Client: The site on this DUF1905 domain-containing protein from Actinomycetes mixes aromatic rings with charged side chains and exposed backbone. How does a nanobody cover the greasy parts while satisfying the polar ones?

The target is MSERPTYEFDAPLWRWDARKADSWVFASLPTDVADDVLEVAGGVTRGFGSVRVEVTLGGSVWRTSVFPDDEARTFVLPLKKAVRRAESVDVGDTVRLRLELVDVDLGG

The starting nanobody is QLQLVESGGGLVQAGGSMRLSCAASRNVIDSIIGWHRQAPGKQRELVAKIFGPSTYYADSVKGRFTISRDNTKNTVYLQMNSLKVEDTAVYYCAALDLDTMEDYWGQGTQVTVSS

Modelled complex:
């Protein structure tokens, strides 16, 4: 059975540049999740250390990447406006996220 | 589509300085943009990146390299000071588009630091 590493966690949504209302919105991985992602996916990162993921938030499922936030020593997940509208969430909300690493197979 | 064109590379003596430029074909304010390098026989490594007000530098270049950008020219710069022979590499401009999460890469520019 193929098994991709999968994580579920709550994360508050925040804006990358708080001075700009149109800047990107992110969720940060908890540090224990980020450490595990780095351990299992460090050999398959893409540009800027990014790791491809499939994300579930409410009824939305999409593919994107998480990438390092070196100041916070974690990975961050961008939440595009279309998903935020579909799920009726925005900056200041805490959301339940499920992440699956698409380039890693633990069963292999 | 996003095109990235590097310029400014060449031959420089150790201790010297060089400035690389990366011209983007469109606004990159919504992209992580920066520089990777690849020396012969080595894996490509991140050198510096900029996104919004935030910058990052690899430990091997901190204090010697400075990334900056001019949004009016859609151009990102890497000022490289106190160059060492181990800085010799092909330097690639790269961008990660946050709308699509697609990587974009320039063709690379050779930097050769001679002793």
């Amino acid at each position: 059975m193929s098994e991709r590493p999968t994580y579920e966690f709550d994360a508050p949504l925040w804006r990358w540049d708080a001075r700009k209302a149109d800047s990107w919105v992110f969720a940060s991985l908890p540090t224990d999740v980020a450490d595990d992602v780095l351990e299992v996916a460090g050999g398959v990162t893409r540009g800027f250390g990014s790791v491809r993921v499939e994300v579930t938030l409410g009824g939305s499922v999409w593919r994107t990447s998480v990438f390092p936030d070196d100041e916070a020593r974690t990975f961050v997940l961008p939440l595009k406006k279309a998903v935020r509208r579909a799920e009726s969430v925005d900056v200041g909300d805490t959301v339940r996220l499920r992440l699956e690493l698409v380039d890693v197979d633990l069963g292999g | 589509q996003l095109q990235l064109v590097e310029s400014g590379g060449g031959l420089v003596q150790a201790g010297g300085s060089m400035r690389l430029s990366c011209a983007a074909s469109r606004n990159v304010i919504d992209s992580i943009i920066g520089w990777h390098r690849q020396a012969p026989g080595k894996q490509r490594e991140l050198v510096a990146k900029i996104f919004g007000p935030s910058t990052y530098y690899a430990d091997s270049v901190k204090g010697r390299f400075t990334i900056s950008r001019d949004n009016t020219k859609n151009t990102v710069y890497l000022q490289m000071n106190s160059l060492k022979v181990e800085d010799t590499a092909v330097y690639y401009c790269a961008a990660l588009d946050l709308d699509t999460m697609e990587d974009y890469w320039g063709q690379g520019t050779q930097v050769t630091v001679s002793s």

Consultant: We can compare substitutions in the binder, judging each design against the best so far, the working design. All structures are computer models, and all binding effects are predicted from them, not measured. Numbering is sequential along each chain, without an antibody scheme.

Client: Binder Gly34 in CDR1 and Ala95 in CDR3 only graze target Phe48. Does Gly34Tyr/Ala95Phe leave affinity intact?

Consultant: No, predicted affinity drops sharply. Tyr34 meets Phe48 and Phe95 finds no steady partner, while the binder shifts and its Ile32 and Lys49 lose Phe48. The added bulk probably crowds that ring.

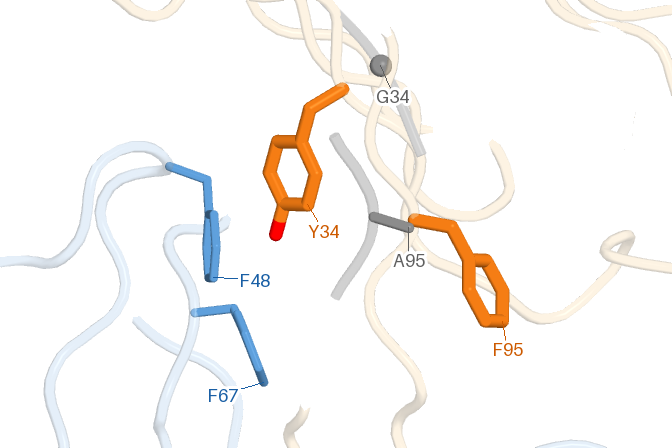
Gly34Tyr/Ala95Phe is shown with old side chains gray, new ones orange, and target Phe48 and Phe67 blue. Only one of the repeated predictions is pictured each time, with dashes for its possible hydrogen bonds; the description keeps to bonds found in a majority of the models.

Client: Binder Ile32 touches target Phe48 and Phe67, and binder Leu98 touches target Trp24 and Phe67. Does Ile32Met/Leu98Ile undermine what the working design does well?

Consultant: Yes, it severely undermines predicted binding. No reliable bound arrangement emerges. Both replacements are hydrophobic, so shape may matter at one or both positions.

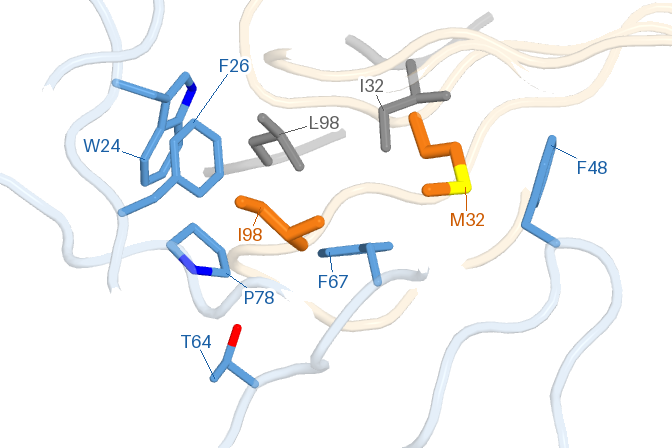
Ile32Met/Leu98Ile appears with target Trp24, Phe48 and Phe67.

Client: Is Ile32Tyr/Ala95Asp/Leu98Met, which changes those same two positions and the alanine beside target Phe48, bad news for binding?

Consultant: Yes, the prediction is very bad news. The binder cannot be placed with confidence. Disturbed packing or a buried charge could be responsible.

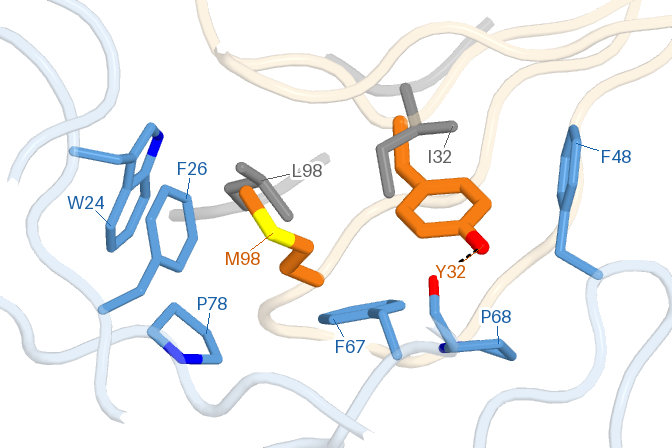
Ile32Tyr and Leu98Met appear with target Trp24, Phe48 and Phe67.

Client: Binder Ile33 brushes target Phe48, and Tyr56 in CDR2 rests against target Asp70. Does Ile33Trp/Tyr56Asn reduce the binder's hold?

Consultant: Yes, the modelled hold is reduced. Trp33 still only brushes Phe48, and Asn56 hardly reaches Asp70. Binder Asp99 and Asp103 also lose contacts, suggesting a disturbance that spreads to CDR3.

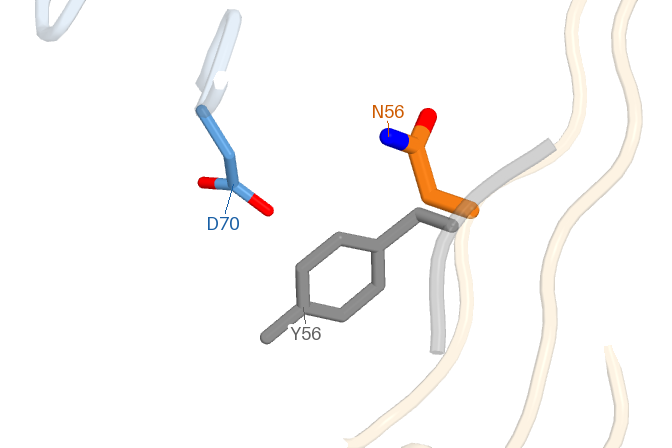
Tyr56Asn is shown beside target Asp70.

Client: Binder Pro53 lies against target Asp17, and binder Ala94 against target Phe48. Does Pro53Glu/Ala94Asn compromise binding?

Consultant: Yes, it compromises predicted binding. Glu53 forms a salt bridge with target Arg19 but sits near the like charge of Asp17, while Asn94 puts a polar amide against Phe48. Either could outweigh the new bridge.

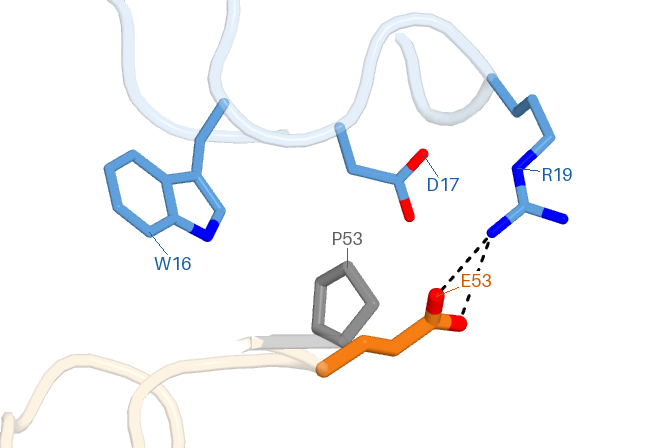
Pro53Glu appears with target Trp16, Asp17 and Arg19.

Client: In CDR1, Asp30 contacts target Trp24, and Ile32 spans target Phe48 and Phe67. Does Asp30Tyr/Ile32Phe leave affinity intact?

Consultant: No, computed affinity drops. Tyr30 moves to target Trp16, and Phe32 keeps only Phe67. The binder shifts, gaining hydrogen bonds elsewhere but losing CDR3 contacts with target Ser65 and Gly47. The larger rings may not fit the original seating.

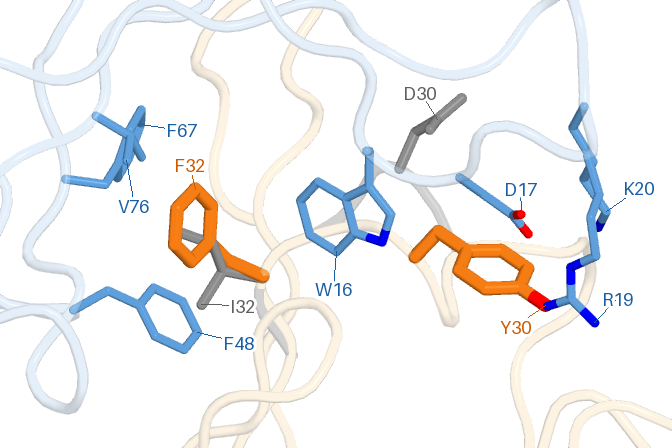
Asp30Tyr/Ile32Phe appears near target Trp16, Phe48 and Phe67, with the old binder laid onto the new pose.

Client: Binder Asp103 hydrogen-bonds to the backbone of target Gly47. Does Asp103Thr undermine the working design?

Consultant: No, it keeps pace in the predictions. Thr103 has no lasting contact, and binder Asp99 leaves target Trp24, so that hydrogen bond seems dispensable. With no gain, Asp103 stays.

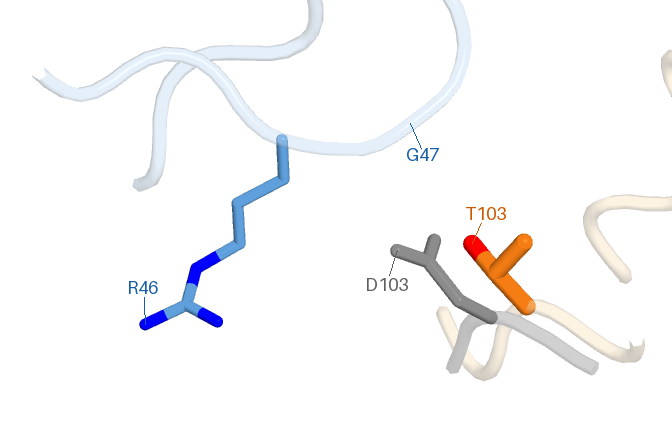
Asp103Thr is shown beside target Arg46 and Gly47.

Client: Phe51 in CDR2 nestles among target Trp16, Trp24 and Phe26, and its backbone hydrogen-bonds to Trp16. Is Phe51Val bad news?

Consultant: Yes, it's bad news for expected binding. Val51 touches only Trp16, without the hydrogen bond. Valine is probably too short to span the aromatic cluster.

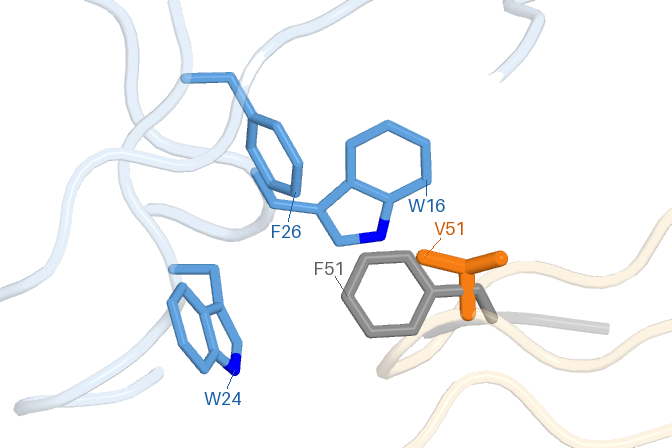
Phe51Val appears with target Trp16, Trp24 and Phe26.

Client: Binder Ala94 meets target Phe48, while Met101 in CDR3 lies across target Thr64, Ser65 and Pro78. Does Ala94Phe/Met101Ser loosen the hold?

Consultant: Yes, the predicted hold is greatly reduced. There is no dependable pose to inspect. A ring at 94 might collide with Phe48, but this design cannot separate the two substitutions.

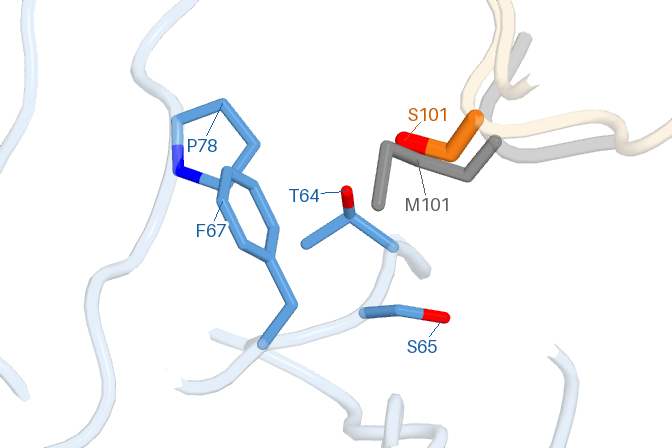
Met101Ser, laid onto the earlier design's pose, appears with target Thr64, Ser65 and Pro78.

Client: Binder Lys49 touches target Phe48, hydrogen-bonds to the backbone of target Pro68 and forms a salt bridge with target Asp70. Does Lys49Phe/Phe51Lys, which also replaces the ring in the aromatic cluster, compromise binding?

Consultant: Yes, modelled binding suffers. Phe49 keeps Phe48 but neither polar link, and Lys51 lies along target Trp16 and Phe67, giving up Trp24 and Phe26. A charged chain is probably a poor substitute for that ring.

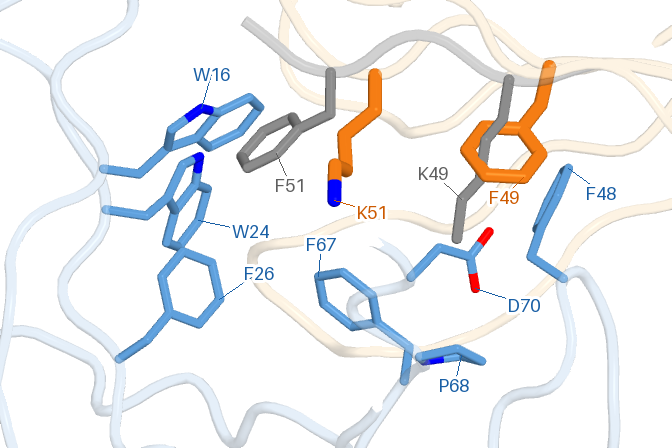
Lys49Phe/Phe51Lys appears with target Trp16, Phe48, Phe67 and Asp70.

Client: Binder Gly34 borders target Phe48, while binder Phe51 and Leu98 share target Trp24. Does Gly34Pro/Phe51Leu/Leu98Met leave affinity intact?

Consultant: No, predicted affinity falls steeply. The model finds no convincing placement. Proline may distort the backbone, and the other substitutions may weaken packing.

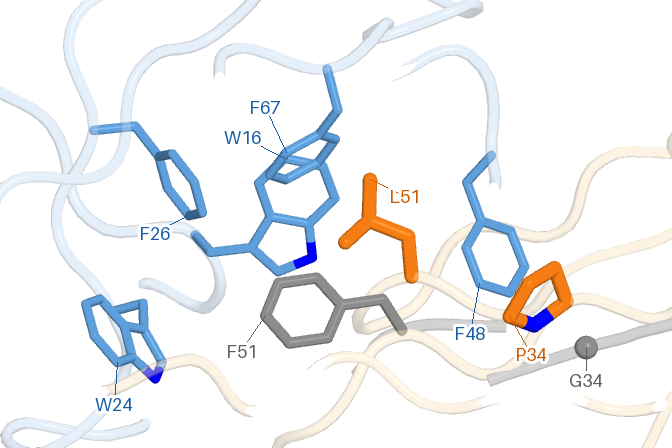
Gly34Pro and Phe51Leu, laid onto the earlier design's pose, appear with target Trp16, Trp24 and Phe48.

Client: Asp99 in CDR3 leans on target Trp24. Does Asp99Thr undermine what already works?

Consultant: No, it is predicted to build on it, and this becomes the working design. Thr99 also leans on Trp24. A neutral side chain plausibly costs less to shield from water there than a carboxylate.

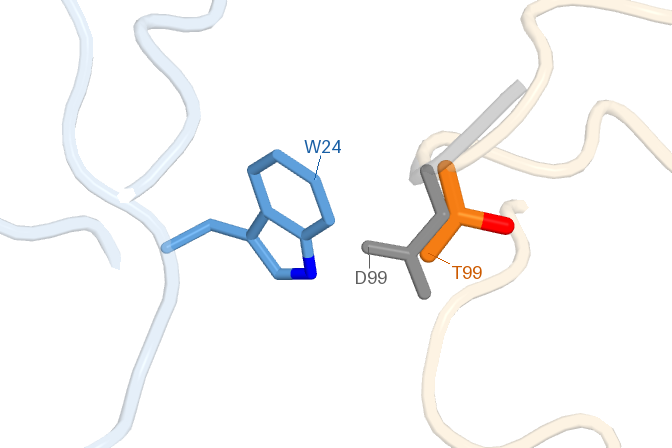
Asp99Thr is shown beside target Trp24.

Client: Back at binder Phe51, among target Trp16, Trp24 and Phe26, is Phe51Trp bad news?

Consultant: No, it is neither good nor bad for computed binding, so Phe51 stays. Trp51 keeps Trp16 and Phe26 and adds target Trp14, Phe67, Asp69 and Val76. However, its backbone hydrogen bond goes, and both it and binder Thr99 lose Trp24. Gains and losses apparently cancel.

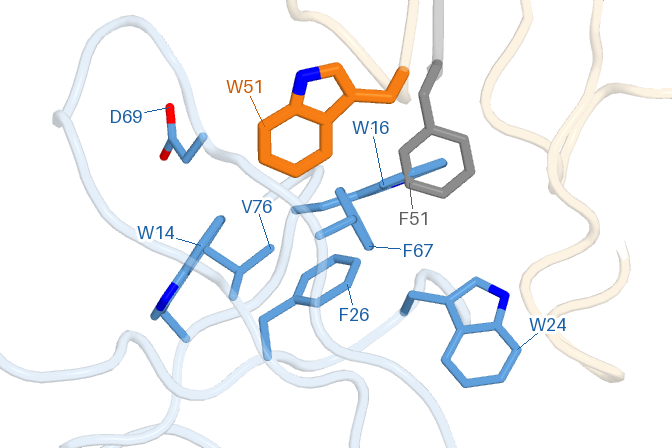
Phe51Trp appears with target Trp14, Trp16, Trp24, Phe26 and Phe67.

Client: Binder Ile33 skims target Phe48, and binder Tyr56 contacts target Asp70. Does Ile33Leu/Tyr56Lys reduce the hold?

Consultant: Yes, the expected hold is reduced. Leu33 still skims Phe48, and Lys56 gains a salt bridge with Asp70. But binder Lys49 loses its bond to target Pro68, and binder Phe51 loses target Phe26 and its bond to Trp16. The bridge seemingly cannot repay those losses.

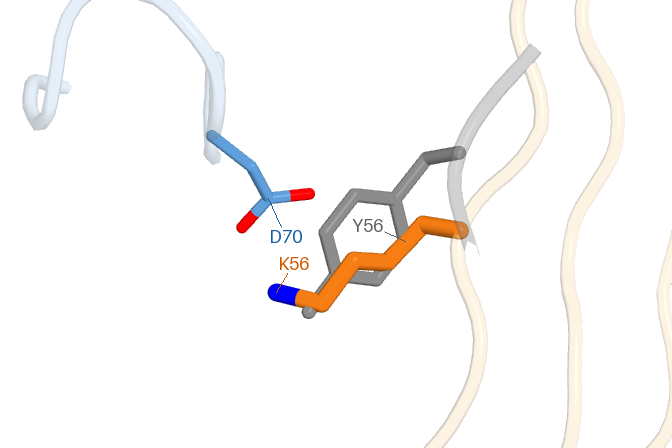
Tyr56Lys is shown beside target Asp70.

Client: In CDR3, Leu98 touches target Trp24 and Phe67, Glu102 has no steady partner, and Asp103 now engages target Arg46 as well as Gly47. Does Leu98Val/Glu102Met/Asp103Gly compromise binding?

Consultant: Yes, predicted binding is badly compromised. No trustworthy complex emerges. Since Asp103Thr is tolerated, shortening Leu98 is a reasonable suspect, though glycine could also loosen the loop.

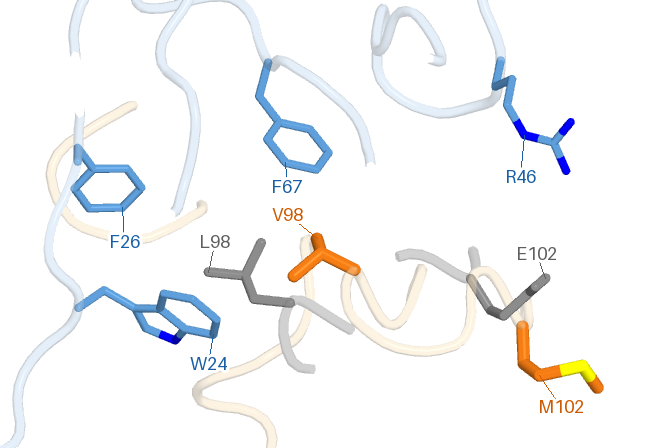
Leu98Val and Glu102Met appear with target Trp24, Arg46 and Phe67.

Client: Binder Asp30 now hydrogen-bonds to target Trp24, with binder Leu98 and Glu102 as just described. Does Asp30Met/Leu98Val/Glu102Tyr undermine the working design?

Consultant: Yes, it heavily undermines modelled binding. Placement is again uncertain. Every design replacing Leu98 shares that fate, which suggests its shape matters, although none changes it alone.

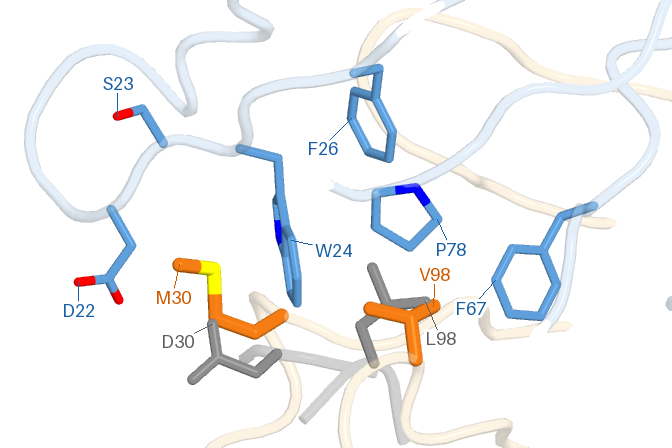
Asp30Met and Leu98Val appear with target Trp24, Phe26 and Phe67.

Client: Binder Val28 has no stable contact, binder Pro53 meets target Asp17, and binder Met101 covers target Thr64, Ser65, Phe67 and Pro78. Is Val28Thr/Pro53Gly/Met101Ser bad news?

Consultant: No, the prediction is good news, and all three substitutions join the working design. Thr28 and Gly53 make no steady contact, while Ser101 touches Thr64 and hydrogen-bonds to the backbone and side chain of Ser65. Those bonds may outweigh contacts lost at target Trp16 and Trp24, though no substitution is isolated. This also casts suspicion on Ala94Phe in the earlier pairing with Met101Ser.

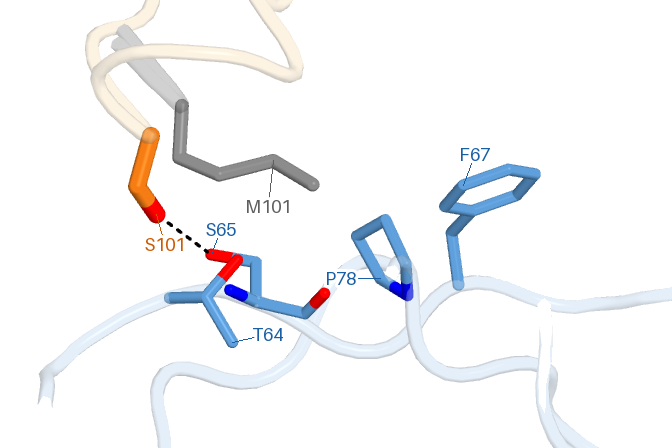
Met101Ser appears with target Thr64, Ser65, Phe67 and Pro78.

Client: With binder Tyr56 against target Asp70 and binder Ser101 bonded to target Ser65, does Tyr56Asp/Ser101Gly reduce the hold?

Consultant: No, the predicted hold becomes much firmer, and both are kept. Asp56 has no steady partner, and binder Lys49 loses its bridge to Asp70. Gly101 bonds to Ser65 through its backbone, binder Leu98 gains a backbone hydrogen bond to target Thr64 and contact with Pro78, and binder Leu96 reaches target Ser50. Glycine may let CDR3 settle closer to the strand, but Asp56 could contribute too.

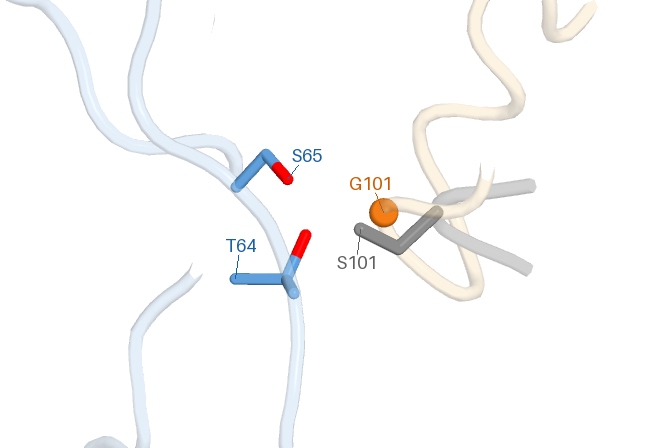
Ser101Gly is shown beside target Thr64 and Ser65.

Client: Which design is best overall?

Consultant: That one, carrying Val28Thr/Pro53Gly/Tyr56Asp/Asp99Thr/Met101Gly. It is predicted to bind far better than the start, with a confidently modelled interface.

Its sequence is QLQLVESGGGLVQAGGSMRLSCAASRNTIDSIIGWHRQAPGKQRELVAKIFGGSTDYADSVKGRFTISRDNTKNTVYLQMNSLKVEDTAVYYCAALDLTTGEDYWGQGTQVTVSS

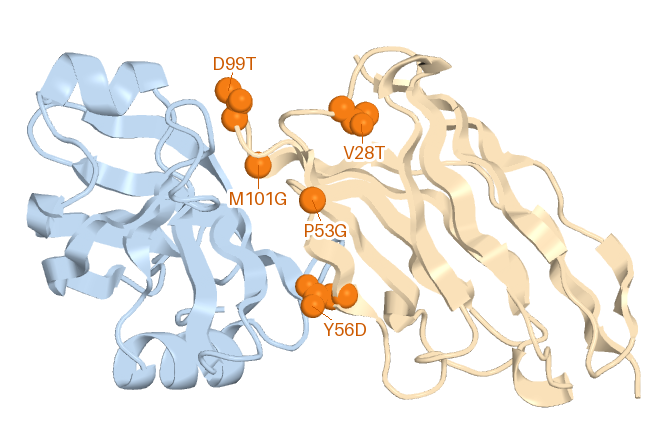
The final complex shows the target in pale blue, the binder in pale orange, and side chains differing from the start as orange spheres.

Client: So what does this target want from a binder?

Consultant: The predictions favor closely fitted hydrophobic packing around its rings. Target Phe48 is enclosed by binder Ile32, Lys49, Ala94 and Leu96, with framework His36 and Leu46. Binder Leu98 covers target Trp24, Phe26, Phe67 and Pro78, and binder position 51 does best with an aromatic, either phenylalanine or tryptophan.

Around that core, they favor neutral threonine over aspartate at binder position 99. The best designs also have a small residue at 101, hydrogen-bonded to target Ser65.

They argue against shrinking binder Phe51 and, with less certainty because those substitutions come in groups, against adding bulk at binder positions 34, 94 and 95 or reshaping Ile32 and Leu98. A new salt bridge at the rim is no assurance of better predicted binding.